# A minibinder against a Bet v I/Major latex protein domain

The target was a Bet v I/Major latex protein domain-containing protein from Hypocreomycetidae.

Target sequence: MPAALSHATRIIHAPIGQVWGIVASFGGESLWFPNVTKSSLEGFGVGSVRSLWFGNGPTGKDNWDESPVREKLISADPATHSLRWQIFNENISNFESFSDLKVRSIDANTAEIVWSGETDFPDGAERDNLKVFIEDMYKTAMEAIAKKLET

Starting binder sequence: MSDDDDDDDDDDEENIERIVRIGEELLEKKENGESDSPVFEFFFQYMVRYFFAFFPDDNPGVRKLKEKMKKFLEK

Structure prediction before any mutation:
């Protein structure tokens, strides 16, 4: 059973609909996510799989990773502005890792992103250290969203 | 409430230094063959992807770690 790994929140000075429009555009991440140089979507809606390619790799090239990051949409609820997706990786096929993301309205021009990750990786230093990397990535992505929407 | 110099897990400058130290430990273990677990392999791959994609070379620790990772990956 996956347990909590990571958690971060960010206030975005933009209406909830604009924030939701960015995060819910599954497969459109190259338009806003830092250093995602290519993104794509296989399928449509729940069950679809996004692929993300990154730039500035070890050889200095974009899209350098032989395998893109792949994530499967598990649920999307526009009424609650909530998403859940599963992170894939060949080395963790016996484990399950998920992200949950929700957008909450604070007022007409302000929203809050709440982003959590969960995994069934065993407890230990590697899991604790992974939390540090994952939470930093959440903050990087949410900062990019804020910069795109806050004028 | 923590003060402006607190070392909680959200502080940017101390977080970068912590991330670099963790990355150095992961690379050392990988170079020495000290771990072969699937979780370690996932984390190592994630770390490489993350450092090159998101961390700019203006931090000397990040730059040094990226150079070490490049050398290891060329083997």
């Amino acid at each position: 059973m996956p347990a909590a790994l990571s958690h971060a929140t960010r206030i975005i000075h933009a209406p909830i609909g604009q924030v939701w429009g960015i995060v819910a555009s599954f497969g459109g991440e190259s338009l806003w996510f830092p250093n995602v140089t290519k993104s794509s979507l296989e399928g449509f809606g729940v069950g679809s799989v996004r692929s993300l390619w990154f730039g500035n790799g070890p050889t200095g090239k974009d899209n350098w990773d032989e395998s893109p990051v792949r994530e499967k949409l598990i649920s999307a609820d526009p009424a609650t502005h909530s998403l859940r997706w599963q992170i894939f990786n060949e080395n963790i096929s016996n484990f399950e890792s998920f992200s949950d993301l929700k957008v909450r309205s604070i007022d007409a021009n302000t929203a809050e992103i709440v982003w959590s990750g969960e995994t069934d990786f065993p407890d230990g230093a590697e899991r604790d250290n992974l939390k540090v990397f994952i939470e930093d990535m959440y903050k990087t992505a949410m900062e990019a969203i804020a910069k795109k929407l806050e004028t | 409430m923590s003060d402006d110099d607190d070392d909680d897990d959200d502080d940017d400058e101390e977080n970068i230094e912590r991330i670099v130290r963790i990355g150095e430990e992961l690379l050392e273990k990988k170079e020495n063959g000290e771990s072969d677990s699937p979780v370690f392999e996932f984390f190592f791959q994630y770390m490489v992807r993350y450092f090159f994609a998101f961390f700019p070379d203006d931090n000397p620790g990040v730059r040094k770690l990226k150079e070490k990772m490049k050398k290891f990956l060329e083997k």

All structures, and all judgments of whether a substitution strengthened, weakened or preserved binding, came from computation rather than measurement.

## The target helix around F133

With G23->Y/F43->M/F52->N, predicted binding was far worse than that of the parent, here the starting binder. In the parent, G23 of helix 1 had grazed target F133. On helix 2, F43 had rested against target N129, L130 and F133, and F52 against target G57 and P58. The design could not be placed reliably on the target, so its contacts were unknown and no single substitution could be blamed.

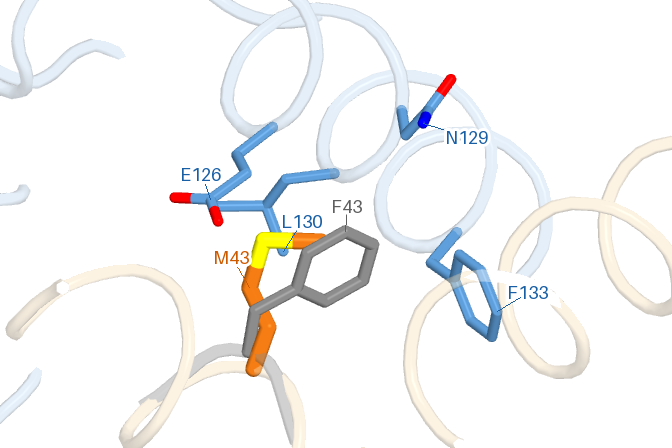
Binder F43->M, with the variant laid onto the parent's pose, is shown near target E126, N129, L130 and F133 (old side chain gray, new one orange, target residues blue). Only one of the repeated predictions is pictured each time, with dashes for its possible hydrogen bonds; the discussion ignores those that don't recur across predictions.

After Y50->H, on helix 2, computed binding fell sharply. The tyrosine had lain against target F133, D136 and M137, hydrogen-bonding to D136 and the M137 backbone. Histidine kept the D136 bond and M137 packing but lost the rest, and several polar contacts elsewhere disappeared. Its smaller, more polar ring probably filled this site poorly.

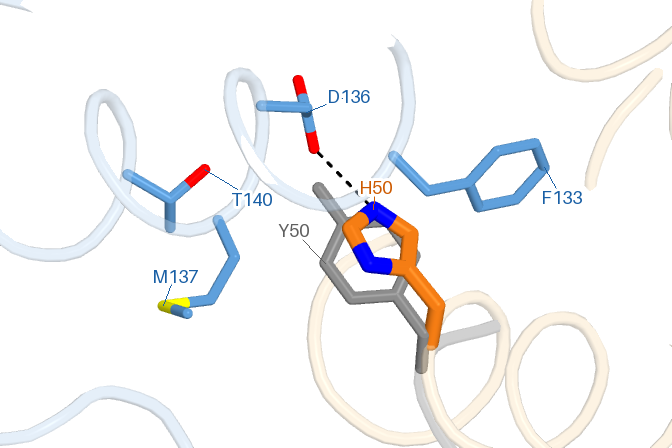
Binder Y50->H is shown with target F133, D136, M137 and T140.

V39->S, near the start of helix 2, was predicted to be highly detrimental. The valine had nestled against target F95 and F121. Serine still touched both, reached target P122 and hydrogen-bonded to target E126, while binder R49 lost its salt bridge to target D65. The new bond apparently could not repay the loss of a nonpolar side chain beside two aromatic rings.

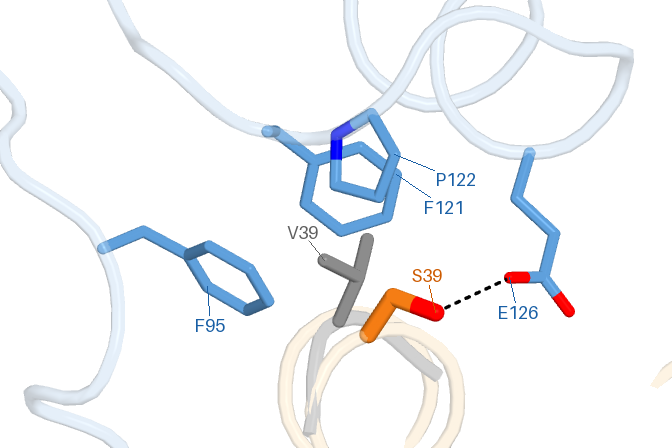
Binder V39->S is shown with target F95, F121, P122 and E126.

Introducing I19->W greatly lowered expected binding. From helix 1, the isoleucine had contacted target F133 and D136. No dependable pose emerged with tryptophan, whose large indole may have been too bulky to fit between the two helices.

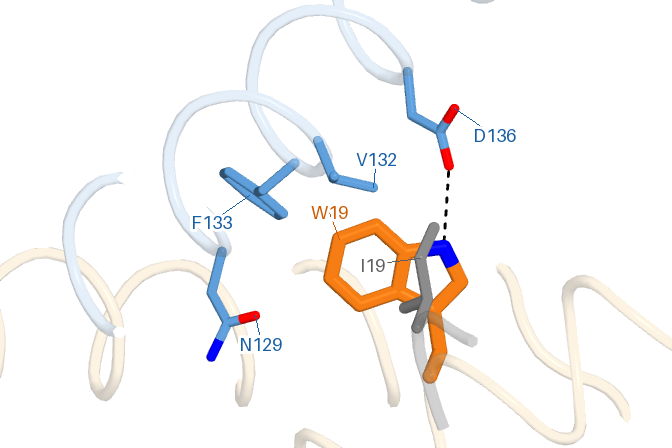
Binder I19->W is shown with target N129, V132, F133 and D136.

The modelled interface after F43->L was more stable, and this design became the parent. Leucine retained the phenylalanine's contacts with target N129, L130 and F133 and added E126. Elsewhere, binder L26 met target F133, binder S37 hydrogen-bonded to target E126, and binder F54 reached target M137, although binder A53 lost its packing with target N35. A compact, branched hydrophobe may have let the surrounding surfaces settle closer together.

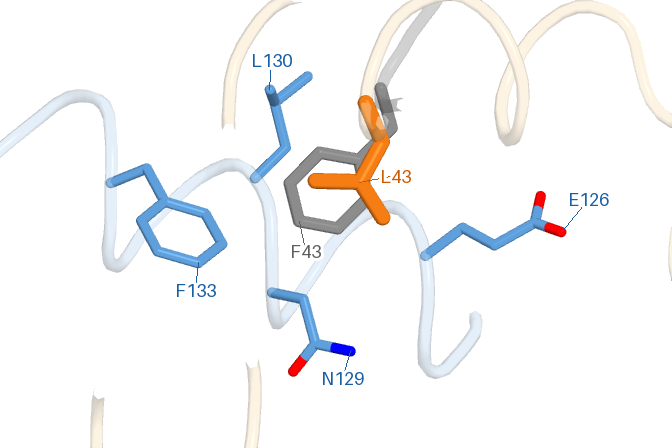
Binder F43->L is shown with target E126, N129, L130 and F133.

## Helix 2 and the flanking target loops

Predicted binding with E41->A/F42->D/V48->A was far below the parent's. Binder F42 had sat among target N89, I92, F121 and L130. Aspartate instead contacted target I92, S93 and F95 and hydrogen-bonded to N94. A41 gave up the glutamate's contact with target N91, while A48 still touched target W64. Placing a charge in a largely hydrophobic site was a likely cost, though it was not tested alone.

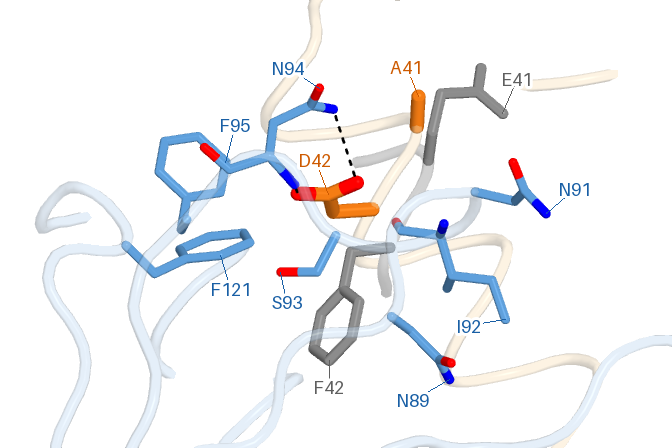
Binder F42->D and E41->A are shown with target N89, N91, I92, S93, N94, F95 and F121.

After L43->M/K70->E/L73->V, computed binding was greatly reduced. The binder shifted, and methionine kept target N129 and F133 but lost the leucine's contacts with E126 and L130. On helix 3, K70 and L73 had both leaned against target P58, whereas neither replacement held a lasting contact. Either site, or both, could have caused the decline.

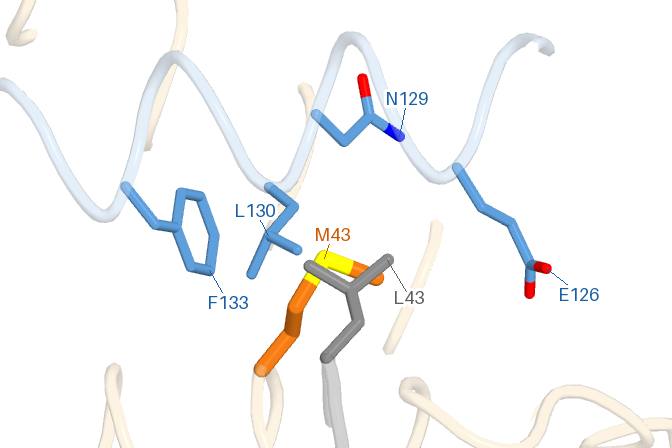
Binder L43->M is shown with target E126, N129, L130 and F133.

F40->V/Y46->D/F54->E was strongly detrimental in the predictions, which yielded no trustworthy pose. All three sat on helix 2. F40 had touched target E126, and Y46 had covered target L130, F133 and I134. Binder F54 had been surrounded by target F33, P34, F54, M137 and T140. Burying carboxylates on these mostly nonpolar surfaces would be costly, which plausibly contributed.

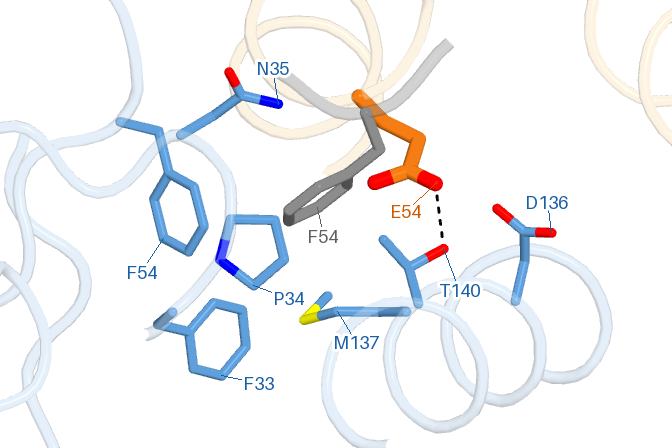
Binder F54->E is shown with target F33, P34, N35, F54, D136, M137 and T140.

Introducing R18->M/M47->V/F52->M lowered predicted binding. M18 on helix 1 made fuller contact with target V132 than arginine had, and V47, like the methionine before it, touched target F133. M52, however, only skimmed target G57 and P58 and lacked the backbone hydrogen bond that F52 had made to target N56. A flat ring may have suited that glycine–proline surface better, but binder L26 and L43 also lost contact with target F133, so the cause remained uncertain.

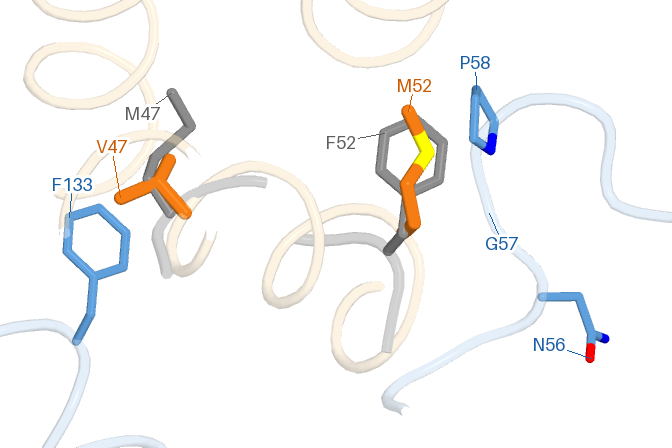
Binder F52->M and M47->V are shown with target N56, G57, P58 and F133.

## Around target D136 and L130

With D4->S/N15->R/Y46->V, the interface was computed to be more stable, and the design became the new parent. Position 4, in the N-terminal loop, made no persistent target contact with either residue. N15 on helix 1 had none in the parent, but arginine formed a salt bridge with target D136. V46 kept target L130 while giving up the tyrosine's contacts with F133 and I134. The salt bridge offered a reasonable explanation, although the gain belonged to the three substitutions together.

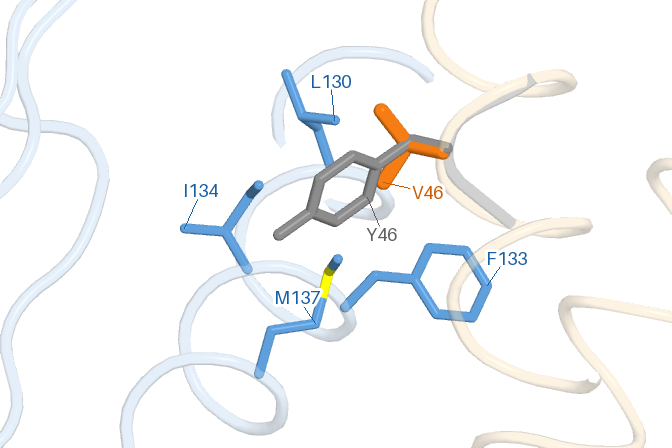
Binder Y46->V is shown with target L130, F133, I134 and M137.

Binding with R15->M/V39->L/V46->A was predicted to be worse than the parent's. Methionine could not maintain the salt bridge to target D136, and A46 had only marginal contact with target L130. L39 kept target F121 but exchanged F95 for P122 and E126, while binder S37 lost its hydrogen bond to target E126. Any of these changes could have mattered.

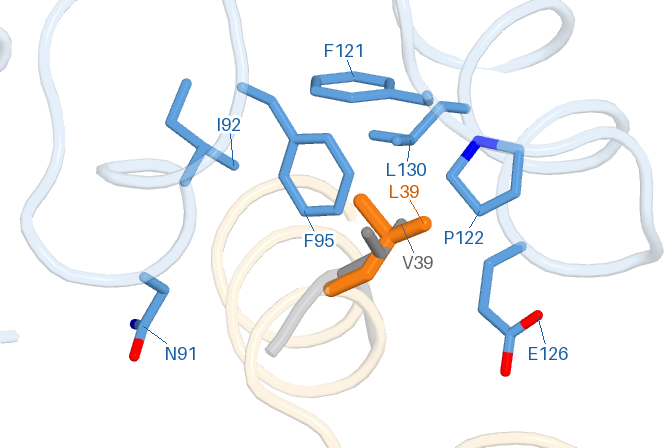
Binder V39->L is shown with target N91, I92, F95, F121, P122, E126 and L130.

## The target loops near P58 and N91

Expected binding after D6->E/P38->E/F52->K dropped steeply. Position 6, in the N-terminal loop, stayed free of stable target contacts. P38, early in helix 2, had brushed target N91 and I92, whereas glutamate hydrogen-bonded to target N94. K52 left the target's N56–P58 loop for target F54 and W64. The binder moved, and its S37 and F40 lost hold of target E126, suggesting that the new contacts came at the expense of the overall fit.

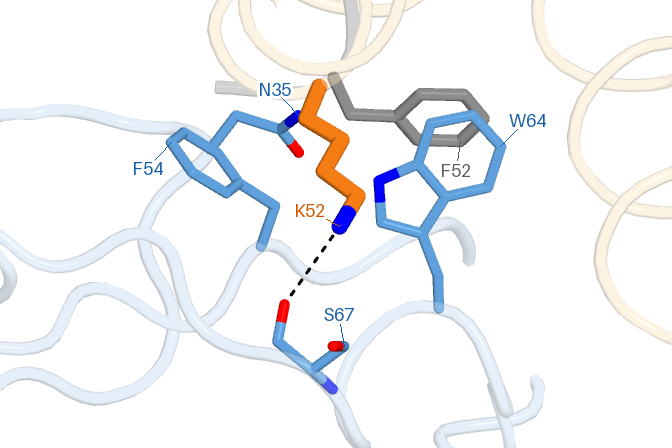
Binder F52->K is shown with target N35, F54, W64 and S67, with the parent laid onto the new pose.

Q45->N, midway along helix 2, was about neutral for predicted binding, and the parent was retained. Glutamine had hydrogen-bonded to target N89, while the shorter asparagine merely grazed target N91. That bond evidently contributed little, perhaps because water could satisfy the same polar groups.

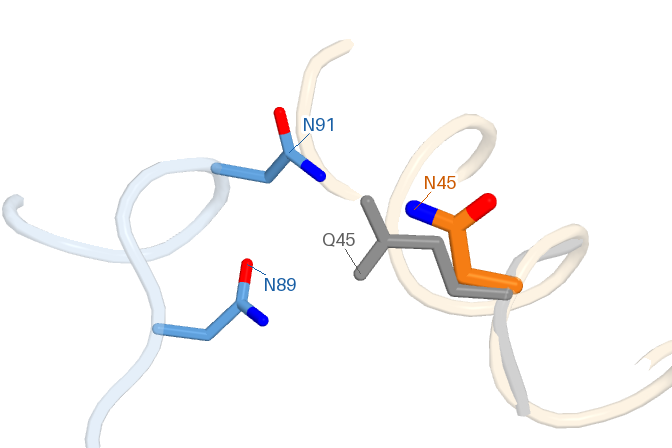
Binder Q45->N is shown with target N89 and N91.

Introducing P38->V weakened modelled binding. Valine traded the proline's light contacts with target N91 and I92 for packing against target F95. Binder V39 and F42 gained contacts, but binder S37 and F40 lost target E126, and binder E41 lost target N91. The same losses had accompanied P38->E, so proline may have helped position the start of helix 2.

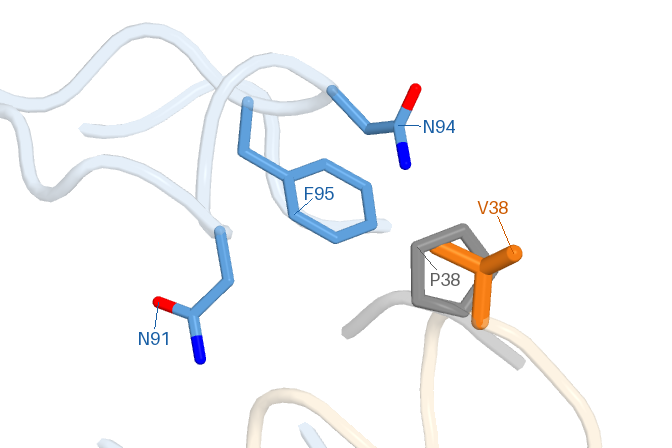
Binder P38->V is shown with target N91, N94 and F95.

## The target surface from V132 to M137

The predicted interface after Y50->V was much less stable. Valine reached only target F133, losing the packing against D136 and M137 and the hydrogen bond to D136. Binder R15 also came close to the like charge of target K139. Together with the histidine design, this suggested that the site needed both the tyrosine's broad ring and its hydroxyl's reach.

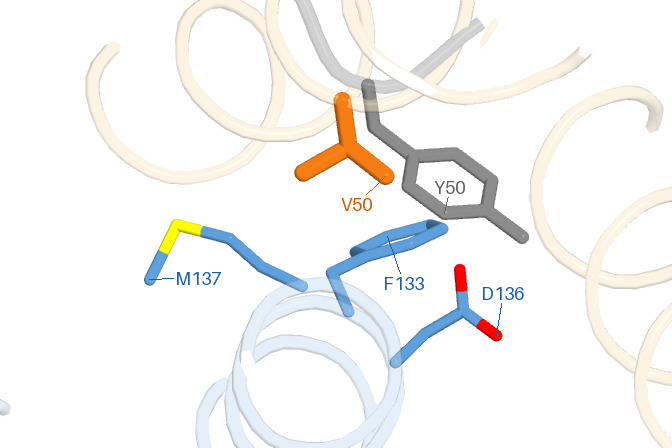
Binder Y50->V is shown with target F133, D136 and M137.

With I19->A, computed binding was on par with that of the parent, which was kept. Isoleucine had lain against target V132 and F133, while alanine scarcely reached F133, and binder F40 lost its contact with target E126. Set beside the tryptophan result, this implied that position 19 tolerated lost volume much better than added bulk.

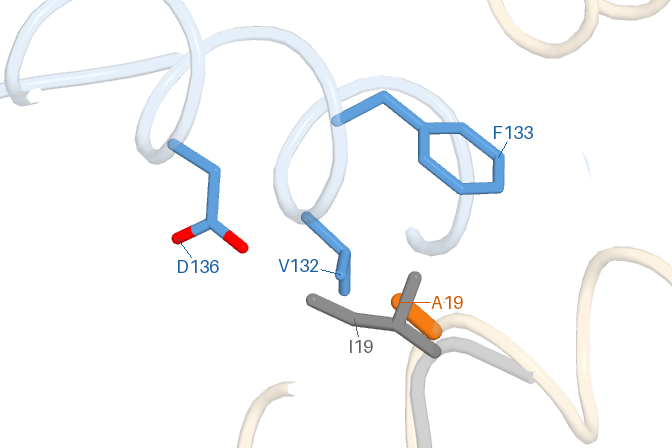
Binder I19->A is shown with target V132, F133 and D136.

## The interface as a whole

The best design carried D4->S/N15->R/F43->L/Y46->V. It was predicted to bind better than the starting binder, and its interface was modelled with confidence.

Final binder sequence: MSDSDDDDDDDDEERIERIVRIGEELLEKKENGESDSPVFEFLFQVMVRYFFAFFPDDNPGVRKLKEKMKKFLEK

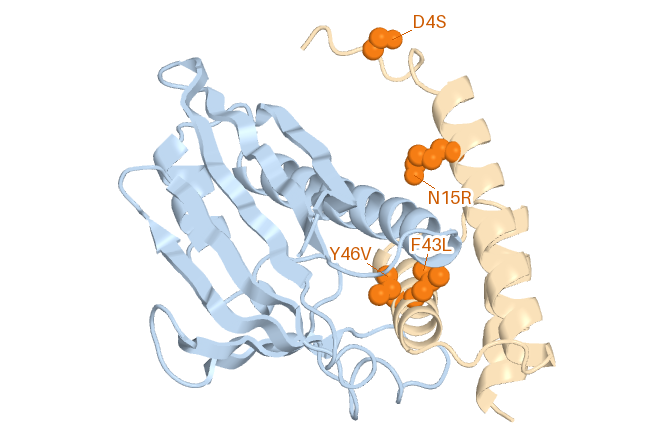
The final complex is shown with the target in pale blue, the binder in pale orange and the side chains that differ from the start as orange spheres.

The predictions favored a largely hydrophobic face on helix 2, supported by helix 1 around target F133. The clearest preferences, each tested singly, were tyrosine at binder position 50 against target F133, D136 and M137, leucine over phenylalanine at 43, valine over serine at 39 beside target F95 and F121, and proline over valine at 38.

Evidence from combined substitutions was less direct. It favored keeping binder F42 and F54 in their nonpolar sites, and F52, K70 and L73 against target P58. It also supported arginine at 15 opposite target D136, with valine sufficing at 46. Binder positions 19 and 45 tolerated shorter side chains. The predictions argued against great bulk at 19, smaller replacements for Y50, charges on the hydrophobic face, and trading nonpolar packing for an extra hydrogen bond.